Antibody Fv variants against a bacterial PaaI family thioesterase

The starting design was an antibody Fv that sat across the strands of a bacterial PaaI family thioesterase, reaching nearby loops and a helix.

Target sequence: MARLNPQHIEAVIALINRGPFFEHLSMRVLELGPAHSLVEMEVGRKHLTPFGGLHGGAYAAVIDTAAYWSAYADLAEGVGLTTLDLRVDFLAPFQAGKIRVQGRCLRKGRTICLTEATAFDSENRQLAHGISKLMVLKKAQSIEDAVAFLGSAPLPPKFL

Starting design: VH: EVQLVESGAEVKKPGSSVKVSCKASGGTFSELVLSWVRQAPGQGLEWMGRIIIELDYTRYAQKFQGRVTITADESTSTAYMELSSLRSEDTAVYYCARLKALQLDYDGDYWGQGTTVTVSS VL: QSALTQPASVSGSLGQSVTISCTGTSSGGGTVVADSWYQQHPGKAPNLMIYDTVRPSGVSNRFSGSKSGNTASLTISGLQAEDEADYYCSSLADPARIVFGGGTKLTVL

Folding the sequences together gives this model.
């Protein structure tokens, strides 16, 4: 029926990458589309535990982001999401450099989306994996709320 | 190891279209993310777009939006790139490729041998 | 134009080292930084030499990658005649599009 508008997706990525938490963590969304997201975080000193490894909470933040945005493109216009849970398995240590996280929407239900995300280092090593359930919100937390909060031009229509 | 084999050279008239094929073997085709990259004579590399085959999800470089269509046929393990409204500037070698940067769970890249497309009167 | 800037050419003598730079632009609130380096011999497809700062399997340890700020660098040590080729940097830019640098011709003297 309706086709996803590429200009909308590009505008959303540009908008959400201005988010204060994304800036705080040096995190950005590189891609989102049907059942899919790609997120990058540049790990530096601010992300480290007192023991010098990447903080579990930083892993959780980038995993949560990838899982969440993997469900966005398939939502009806004006519909939002909220996170119900997030479970992260930490698989390997990491201390500095780029990590990239692939998000996938495994099941898109009417009310609940089941999502996952996997974090990789530049050597293709799996660093962490997460599972998250998201609740579909019919009238709250839409992308238009982010437009209002961050201050941006109106977005192109989501569907053509 | 994935191998990518492209279709043979083509000569086309301005205003026509070309459709280059890329047959994959040695892996699971539906799991691939395939890109098309072109190189005009004496020029650099230019990414045109890619398809996430499992999702039938394409993204094109802005320069080619509206002229390029990338598709995949799972039954033949073959991807296609069609470029319409050809001009002489479209004369180039066209590569299909699986780029590491777009598909993190593979080690390295896989590239086809390239297809020469010549657009002339 | 390309968001990644490379010198048009570099040269080095056999046995010495050469470094090729690739500088990204800072625009739109983000910085493009190269994440890949390719070697291309005439008539051949490009070959991935470095992803981020890591060599894929089969790439000589004479090739190394580094980055600082918005500049990535490819260093080739112990130059050999067969290193004479074109070298491209590339980046996965927002939204998920690949951009290539303009290329650098390496001449081995």
């Amino acid at each position: 029926m309706a086709r996803l508008n590429p200009q909308h997706i590009e505008a959303v990525i540009a908008l959400i990458n201005r988010g204060p938490f994304f800036e705080h963590l040096s995190m950005r969304v590189l891609e989102l589309g049907p059942a899919h997201s790609l997120v990058e975080m540049e790990v530096g000193r601010k992300h480290l535990t007192p023991f010098g490894g990447l903080h579990g909470g930083a892993y959780a933040a980038v995993i949560d982001t990838a899982a969440y945005w993997s469900a966005y493109a398939d939502l009806a216009e004006g519909v939002g999401l909220t996170t119900l849970d997030l479970r992260v398995d930490f698989l390997a240590p990491f201390q500095a450099g780029k990590i990239r996280v692939q998000g996938r929407c495994l099941r898109k239900g009417r009310t609940i989306c089941l999502t996952e995300a996997t974090a990789f280092d530049s050597e293709n090593r799996q660093l962490a994996h997460g599972i998250s359930k998201l609740m579909v919100l019919k009238k709250a937390q839409s992308i238009e709320d982010a437009v209002a909060f961050l201050g941006s031009a109106p977005l192109p229509p989501k569907f053509l | 190891e994935v191998q990518l084999v492209e279709s043979g050279a083509e000569v086309k008239k301005p205003g026509s279209s070309v459709k280059v094929s890329c047959k994959a073997s040695g892996g699971t085709f539906s799991e691939l993310v395939l890109s098309w990259v072109r190189q005009a004579p004496g020029q650099g590399l230019e990414w045109m777009g890619r398809i996430i085959i499992e999702l039938d999800y394409t993204r094109y470089a802005q320069k080619f939006q509206g002229r390029v269509t990338i598709t995949a046929d799972e039954s033949t393990s073959t991807a296609y790139m069609e470029l319409s409204s050809l001009r002489s500037e479209d004369t180039a070698v066209y590569y299909c490729a699986r780029l590491k940067a777009l598909q993190l769970d593979y080690d390295g890249d896989y590239w086809g041998q390239g297809t020469t497309v010549t657009v002339s009167s | 134009q390309s968001a990644l800037t490379q010198p048009a050419s570099v040269s080095g003598s056999l046995g010495q080292s050469v470094t090729i730079s690739c500088t990204g632009t800072s625009s739109g609130g983000g910085t493009v930084v190269a994440d890949s380096w390719y070697q291309q011999h005439p008539g051949k497809a490009p070959n991935l030499m470095i992803y981020d700062t890591v060599r894929p399997s089969g790439v000589s340890n004479r090739f190394s990658g580094s980055k600082s700020g918005n500049t990535a660098s490819l260093t080739i040590s112990g130059l050999q005649a067969e290193d004479e080729a074109d070298y491209y940097c590339s980046s996965l830019a927002d939204p998920a599009r690949i951009v290539f640098g303009g290329g650098t011709k390496l001449t081995v003297l």

All structures and outcomes here were computed predictions, with nothing measured. Numbering is sequential along each chain.

Heavy CDR-H2 covered target Glu31 to His36, while CDR-H3 lay against target Arg100, Phe120 and Asn124. Light CDR-L1 and CDR-L2 brought acidic groups to target Arg100 and Lys98, and CDR-L3 met target Leu30 and Glu10. Each variant was compared with the parent sequence, the best design at that point.

1. Heavy L55Y and D105N replaced a leucine resting on target His36 and an aspartate grazing target Phe120 and Asn124. With these mutations, predicted association improved greatly, and the variant became the parent sequence. Tyr55 covered target Pro34, Ala35 and His36 and hydrogen-bonded to Arg104, while heavy Asn105 had no stable partner. The broad ring and its hydroxyl offered a likely explanation, although removing the aspartate's charge may also have helped.

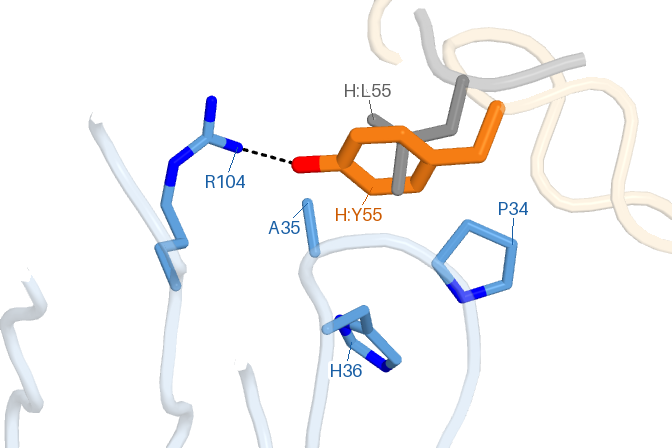
Heavy L55Y, with the old side chain gray, the new one orange, and target Pro34, Ala35, His36 and Arg104 blue. In every panel, a dashed line is a polar contact in that particular model; the description keeps to bonds found in a majority of the models.

2. Heavy L104E came with light D52E and L92D. Leu104 had touched target Leu38, Arg100 and Phe120; Asp52, target Lys98 and Ser122; and Leu92, target Leu30 and Arg100. Predicted affinity was severely compromised, so the parent sequence stayed. No reliable binding arrangement emerged. Burying carboxylates in place of two leucines was probably costly, even near an arginine.

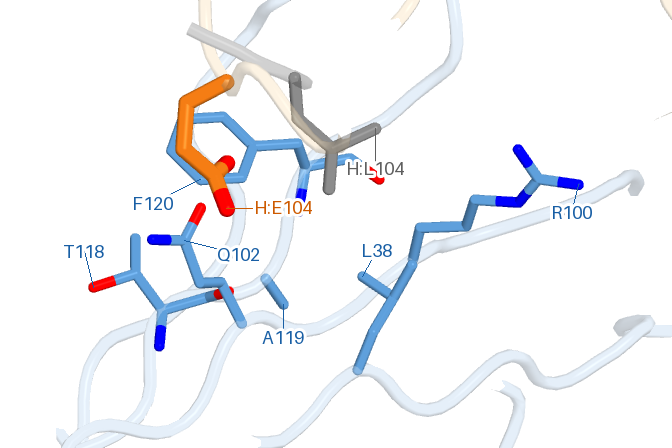
Heavy L104E overlaid on the parent's pose, near target Leu38, Arg100, Gln102 and Phe120.

3. Heavy Y55L, K100H and L104Y changed the tyrosine spanning target Pro34 to His36, the lysine hydrogen-bonded to target Asn124, and the leucine on target Leu38, Arg100 and Phe120. The variant was annotated as a much worse predicted binder and set aside. Its placement was uncertain. Losing one ring and crowding another into a leucine's site could both have contributed.

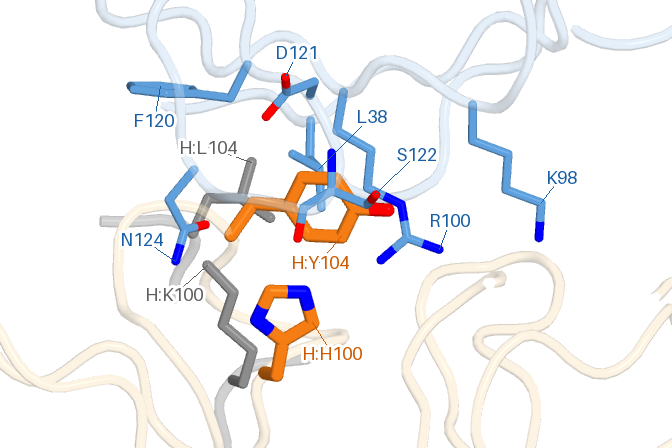
Heavy L104Y and K100H with target Leu38, Arg100, Phe120 and Asn124.

4. Heavy R59L and light P95Y replaced an arginine paired with target Glu10 and Glu31 and a proline against target Glu10 and Ile13. Considered together, they worsened predicted binding sharply and were not kept. Leu59 only brushed target Glu10, Tyr95 extended to target Ala14, and light Leu92 left target Arg100. Extra helix contact apparently could not repay the missing salt bridges.

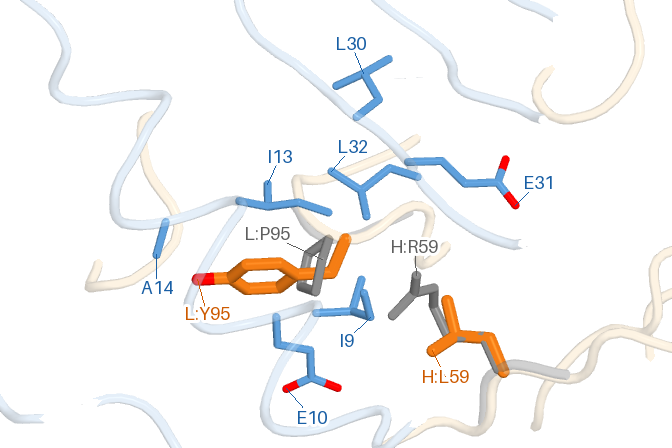
Light P95Y and heavy R59L with target Glu10, Ile13, Ala14 and Glu31.

5. Heavy R50S and light P95L changed the other arginine paired with target Glu31 and the same proline on the target helix. The variant was dropped, being predicted to bind far worse. It could not be placed dependably. Removing the salt bridge was a plausible cause, as was loosening CDR-L3.

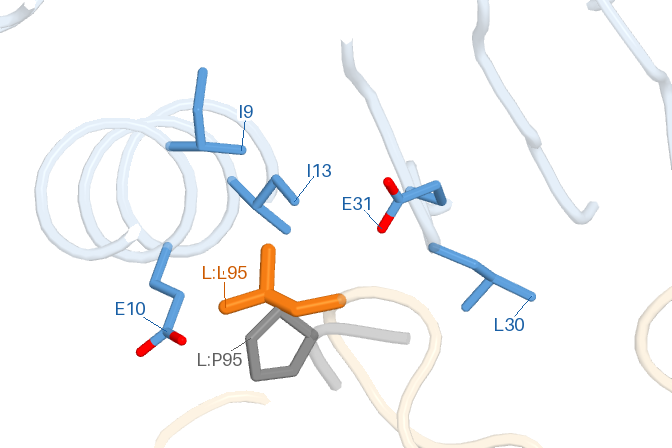
Light P95L overlaid on the parent's pose, near target Glu10, Ile13 and Leu30.

6. Heavy L104G and light T31G replaced the leucine on target Leu38, Arg100 and Phe120 and a threonine skimming target Arg28. Set against the parent sequence, predicted binding was far inferior, and the variant was discarded. Gly104 merely grazed target Gln102 and Asn124, light Gly31 held no contact, and light Leu92 again left target Arg100. An uncovered hydrophobic patch seemed the likeliest reason.

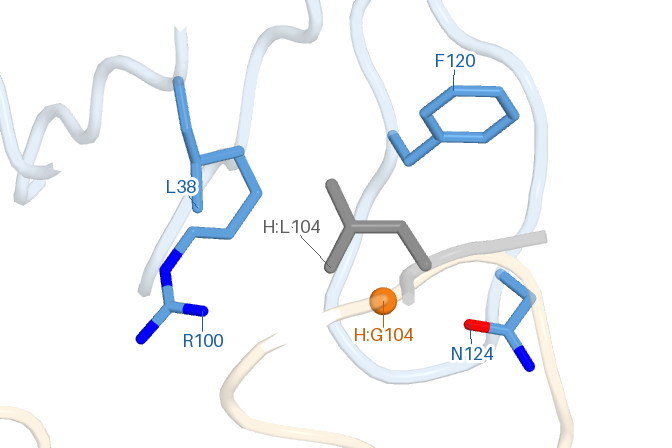
Heavy L104G with target Leu38, Arg100, Phe120 and Asn124.

7. Heavy R50K and E54R altered the salt-bridge partners of target Glu31 and Arg104, respectively. With this pair, modelled association deteriorated, and the parent sequence stood. Lys50 preserved its bridge, but Arg54 found no lasting partner. This suggested that the charge reversal beside target Arg104 was unfavorable, though it was not tested alone.

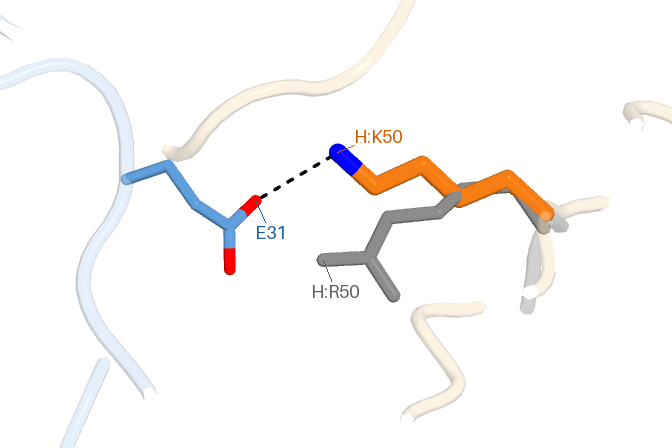
Heavy R50K with target Glu31.

8. Heavy I52R and Y106S replaced an isoleucine against target His36 and a tyrosine whose backbone bonded to target Asn124. Predicted affinity improved, and both mutations entered the parent sequence. Arg52 kept the packing, hydrogen-bonded to target His36 and took over heavy Arg59's bridge to target Glu31. Ser106 retained the backbone bond, and heavy Leu104 gained target Val101 and Gln102. Either the polar contacts or a resettled CDR-H3 could have helped.

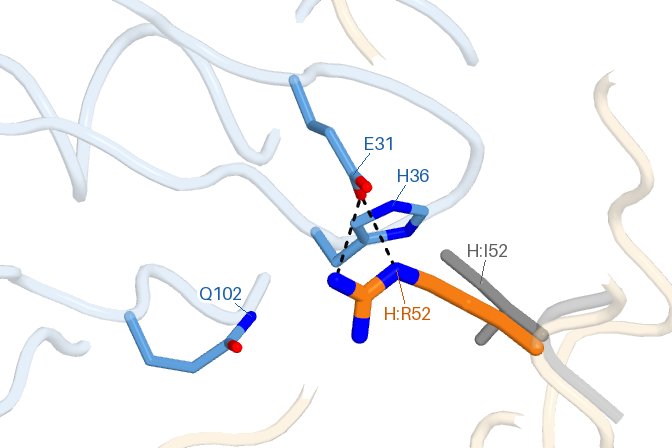
Heavy I52R with target Glu31, His36 and Gln102.

9. Heavy R52Y and K100Q came with light P95A. Arg52 had engaged target Glu31 and His36; Lys100, target Asn124; and Pro95, target Glu10. The prediction marked this as probably a neutral change, and the parent sequence remained. Tyr52 lay on target His36, Gln100 scarcely reached target Asn124, and Ala95 made a backbone hydrogen bond with target Leu30. That bond and new packing nearby may have offset the lost polar contacts.

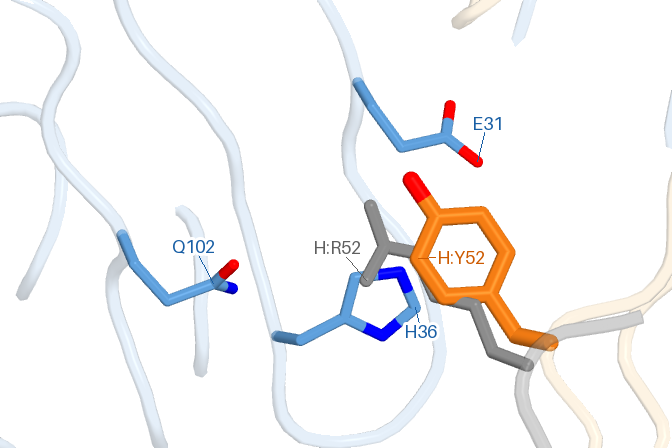
Heavy R52Y with target Glu31, His36 and Gln102.

10. Heavy R52Q changed the arginine on target Glu31 and His36, while light A93Q and D94P changed residues without stable contacts in the parent sequence. Taken together, they improved predicted binding and were carried forward. Gln52 still packed and hydrogen-bonded with target His36, and heavy Arg59 switched from target Glu10 to Glu31. Light Gln93 bonded to target Arg28, and Pro94 rested on target Leu30. A more engaged, perhaps stiffer CDR-L3 plausibly contributed.

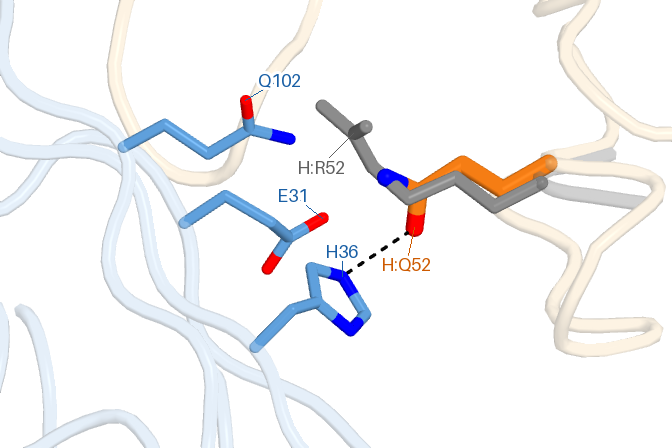
Heavy R52Q with target Glu31, His36 and Gln102.

11. Heavy Y57F and A101P came with light P56E. Tyr57 had bonded to the target Leu32 backbone and covered Gly33, Pro34 and His36; Ala101's backbone had bonded to target Arg100; Pro56 had no regular partner. The variant was predicted to bind worse and was dropped. Phe57 kept the packing, Pro101 kept its bond, and Glu56 stayed unengaged. The missing hydroxyl probably mattered, though heavy Lys100 also lost its bond to target Asn124.

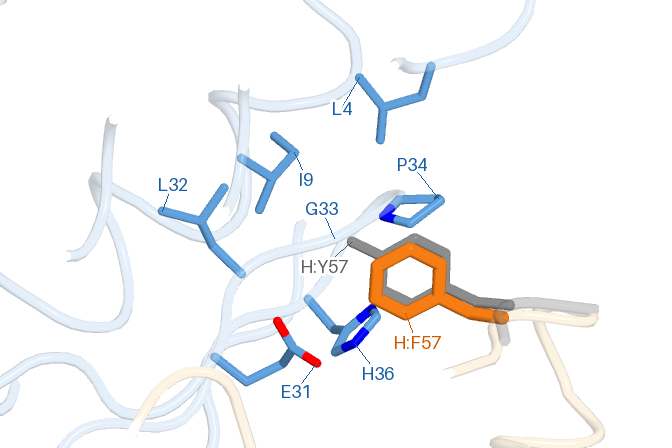
Heavy Y57F with target Glu31, Leu32, Gly33, Pro34 and His36.

12. Heavy R50V and light D52Y replaced the arginine paired with target Glu31 and the aspartate that touched target Lys98 and hydrogen-bonded to Ser122. Against the parent sequence, computed binding was far inferior, and neither was kept. No trustworthy pose resulted. Losing complementary charge on both chains was a reasonable explanation.

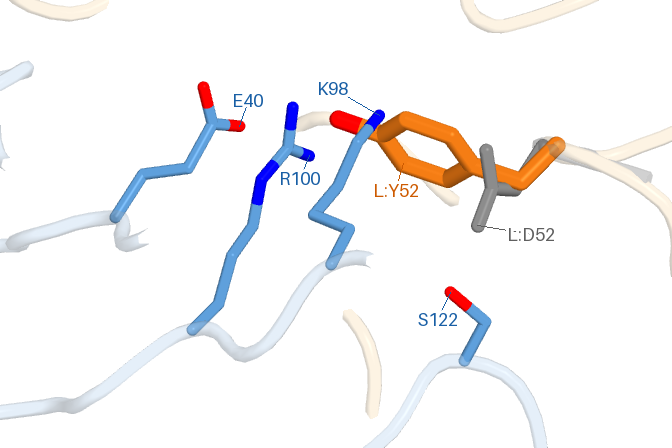
Light D52Y overlaid on the parent's pose, near target Glu40, Lys98, Arg100 and Ser122.

13. Heavy K100S and light P94Q changed the lysine bonded to target Asn124 and the proline on target Leu30. With these mutations, predicted association weakened, leaving the parent sequence in place. Ser100 made no persistent contact, Gln94 bonded to target Asn17, and heavy Leu104 slipped off target Val101 and Gln102. The new bond apparently did not compensate for the contacts lost by both loops.

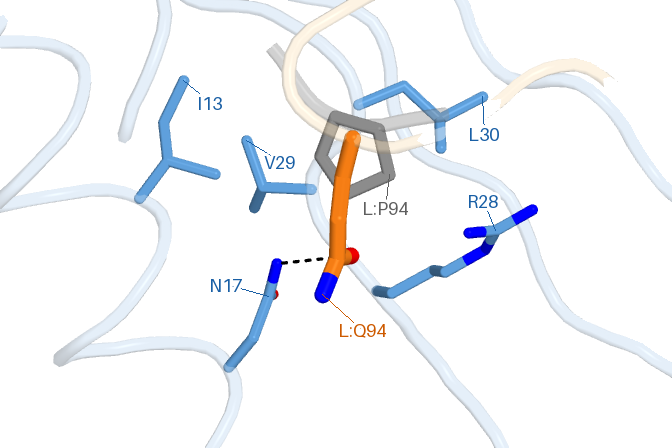
Light P94Q with target Ile13, Asn17, Arg28 and Leu30.

14. Heavy R50Y came with light D35Y and A96K. Arg50 had paired with target Glu31, and Asp35 with target Lys98 and Arg100; Ala96 had touched target Glu31 and shared a backbone bond with Leu30. Expected affinity was heavily compromised, and the variant was set aside. Its position remained unresolved, but replacing two salt-bridging residues with bulky rings probably contributed.

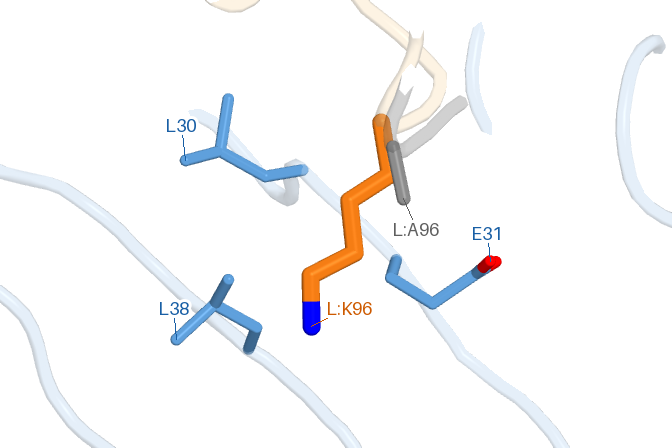
Light A96K overlaid on the parent's pose, near target Leu30, Glu31 and Leu38.

15. Heavy Q52L and N105W came with light Y51H. Gln52 had hydrogen-bonded to target His36, Asn105 had touched target Phe120, and Tyr51 had bonded to target Arg100 while resting on Ser122. The variant was annotated as a far worse predicted binder and was not kept. Leu52 and His51 retained packing without the hydrogen bonds, Trp105 lay on target Gln102, and light Asp35 lost its bridge to target Lys98. These polar losses may have added up.

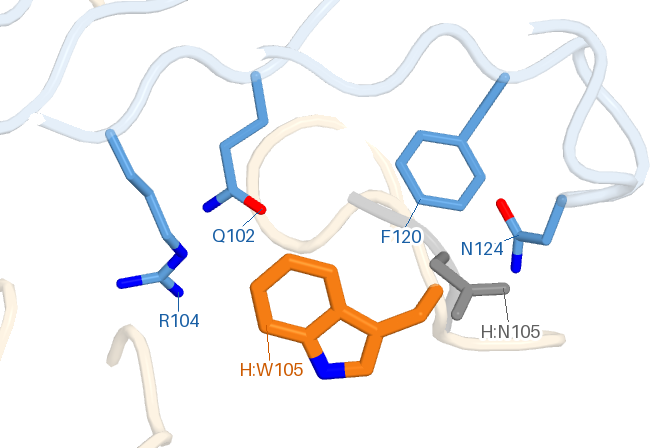
Heavy N105W with target Gln102, Arg104, Phe120 and Asn124.

Variant 10 was the best overall, predicted to bind far better than the start, with a confidently modelled interface. It carried heavy I52Q, L55Y, D105N and Y106S, and light A93Q and D94P.

Final design: VH: EVQLVESGAEVKKPGSSVKVSCKASGGTFSELVLSWVRQAPGQGLEWMGRIQIEYDYTRYAQKFQGRVTITADESTSTAYMELSSLRSEDTAVYYCARLKALQLNSDGDYWGQGTTVTVSS VL: QSALTQPASVSGSLGQSVTISCTGTSSGGGTVVADSWYQQHPGKAPNLMIYDTVRPSGVSNRFSGSKSGNTASLTISGLQAEDEADYYCSSLQPPARIVFGGGTKLTVL

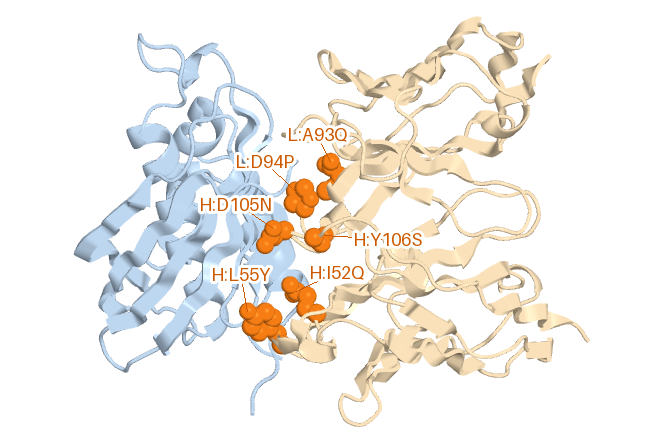
The whole final complex, with the target pale blue, the binder pale orange, and side chains that differ from the start as orange spheres.

The predictions favored hydrophobic contacts surrounded by matched charges, although every variant combined mutations, so individual roles remained inferences. Leucine suited heavy 104, on target Arg100 and Phe120, and light 92, on target Leu30 and Arg100. Target Glu31 called for basic residues at heavy 50 and 59, target Arg104 for an acid at heavy 54, and the target Lys98 and Arg100 region for aspartates at light 35 and 52.

Side chains that both packed and hydrogen-bonded were also favored: tyrosines at heavy 55, heavy 57 and light 51, and glutamine or arginine at heavy 52, where tyrosine was tolerated in one combination. Light Gln93 and Pro94 suited target Arg28 and Leu30. The predictions argued against glycine, glutamate or tyrosine at heavy 104, bulky residues at light 95, and removing or reversing the charges that framed the interface.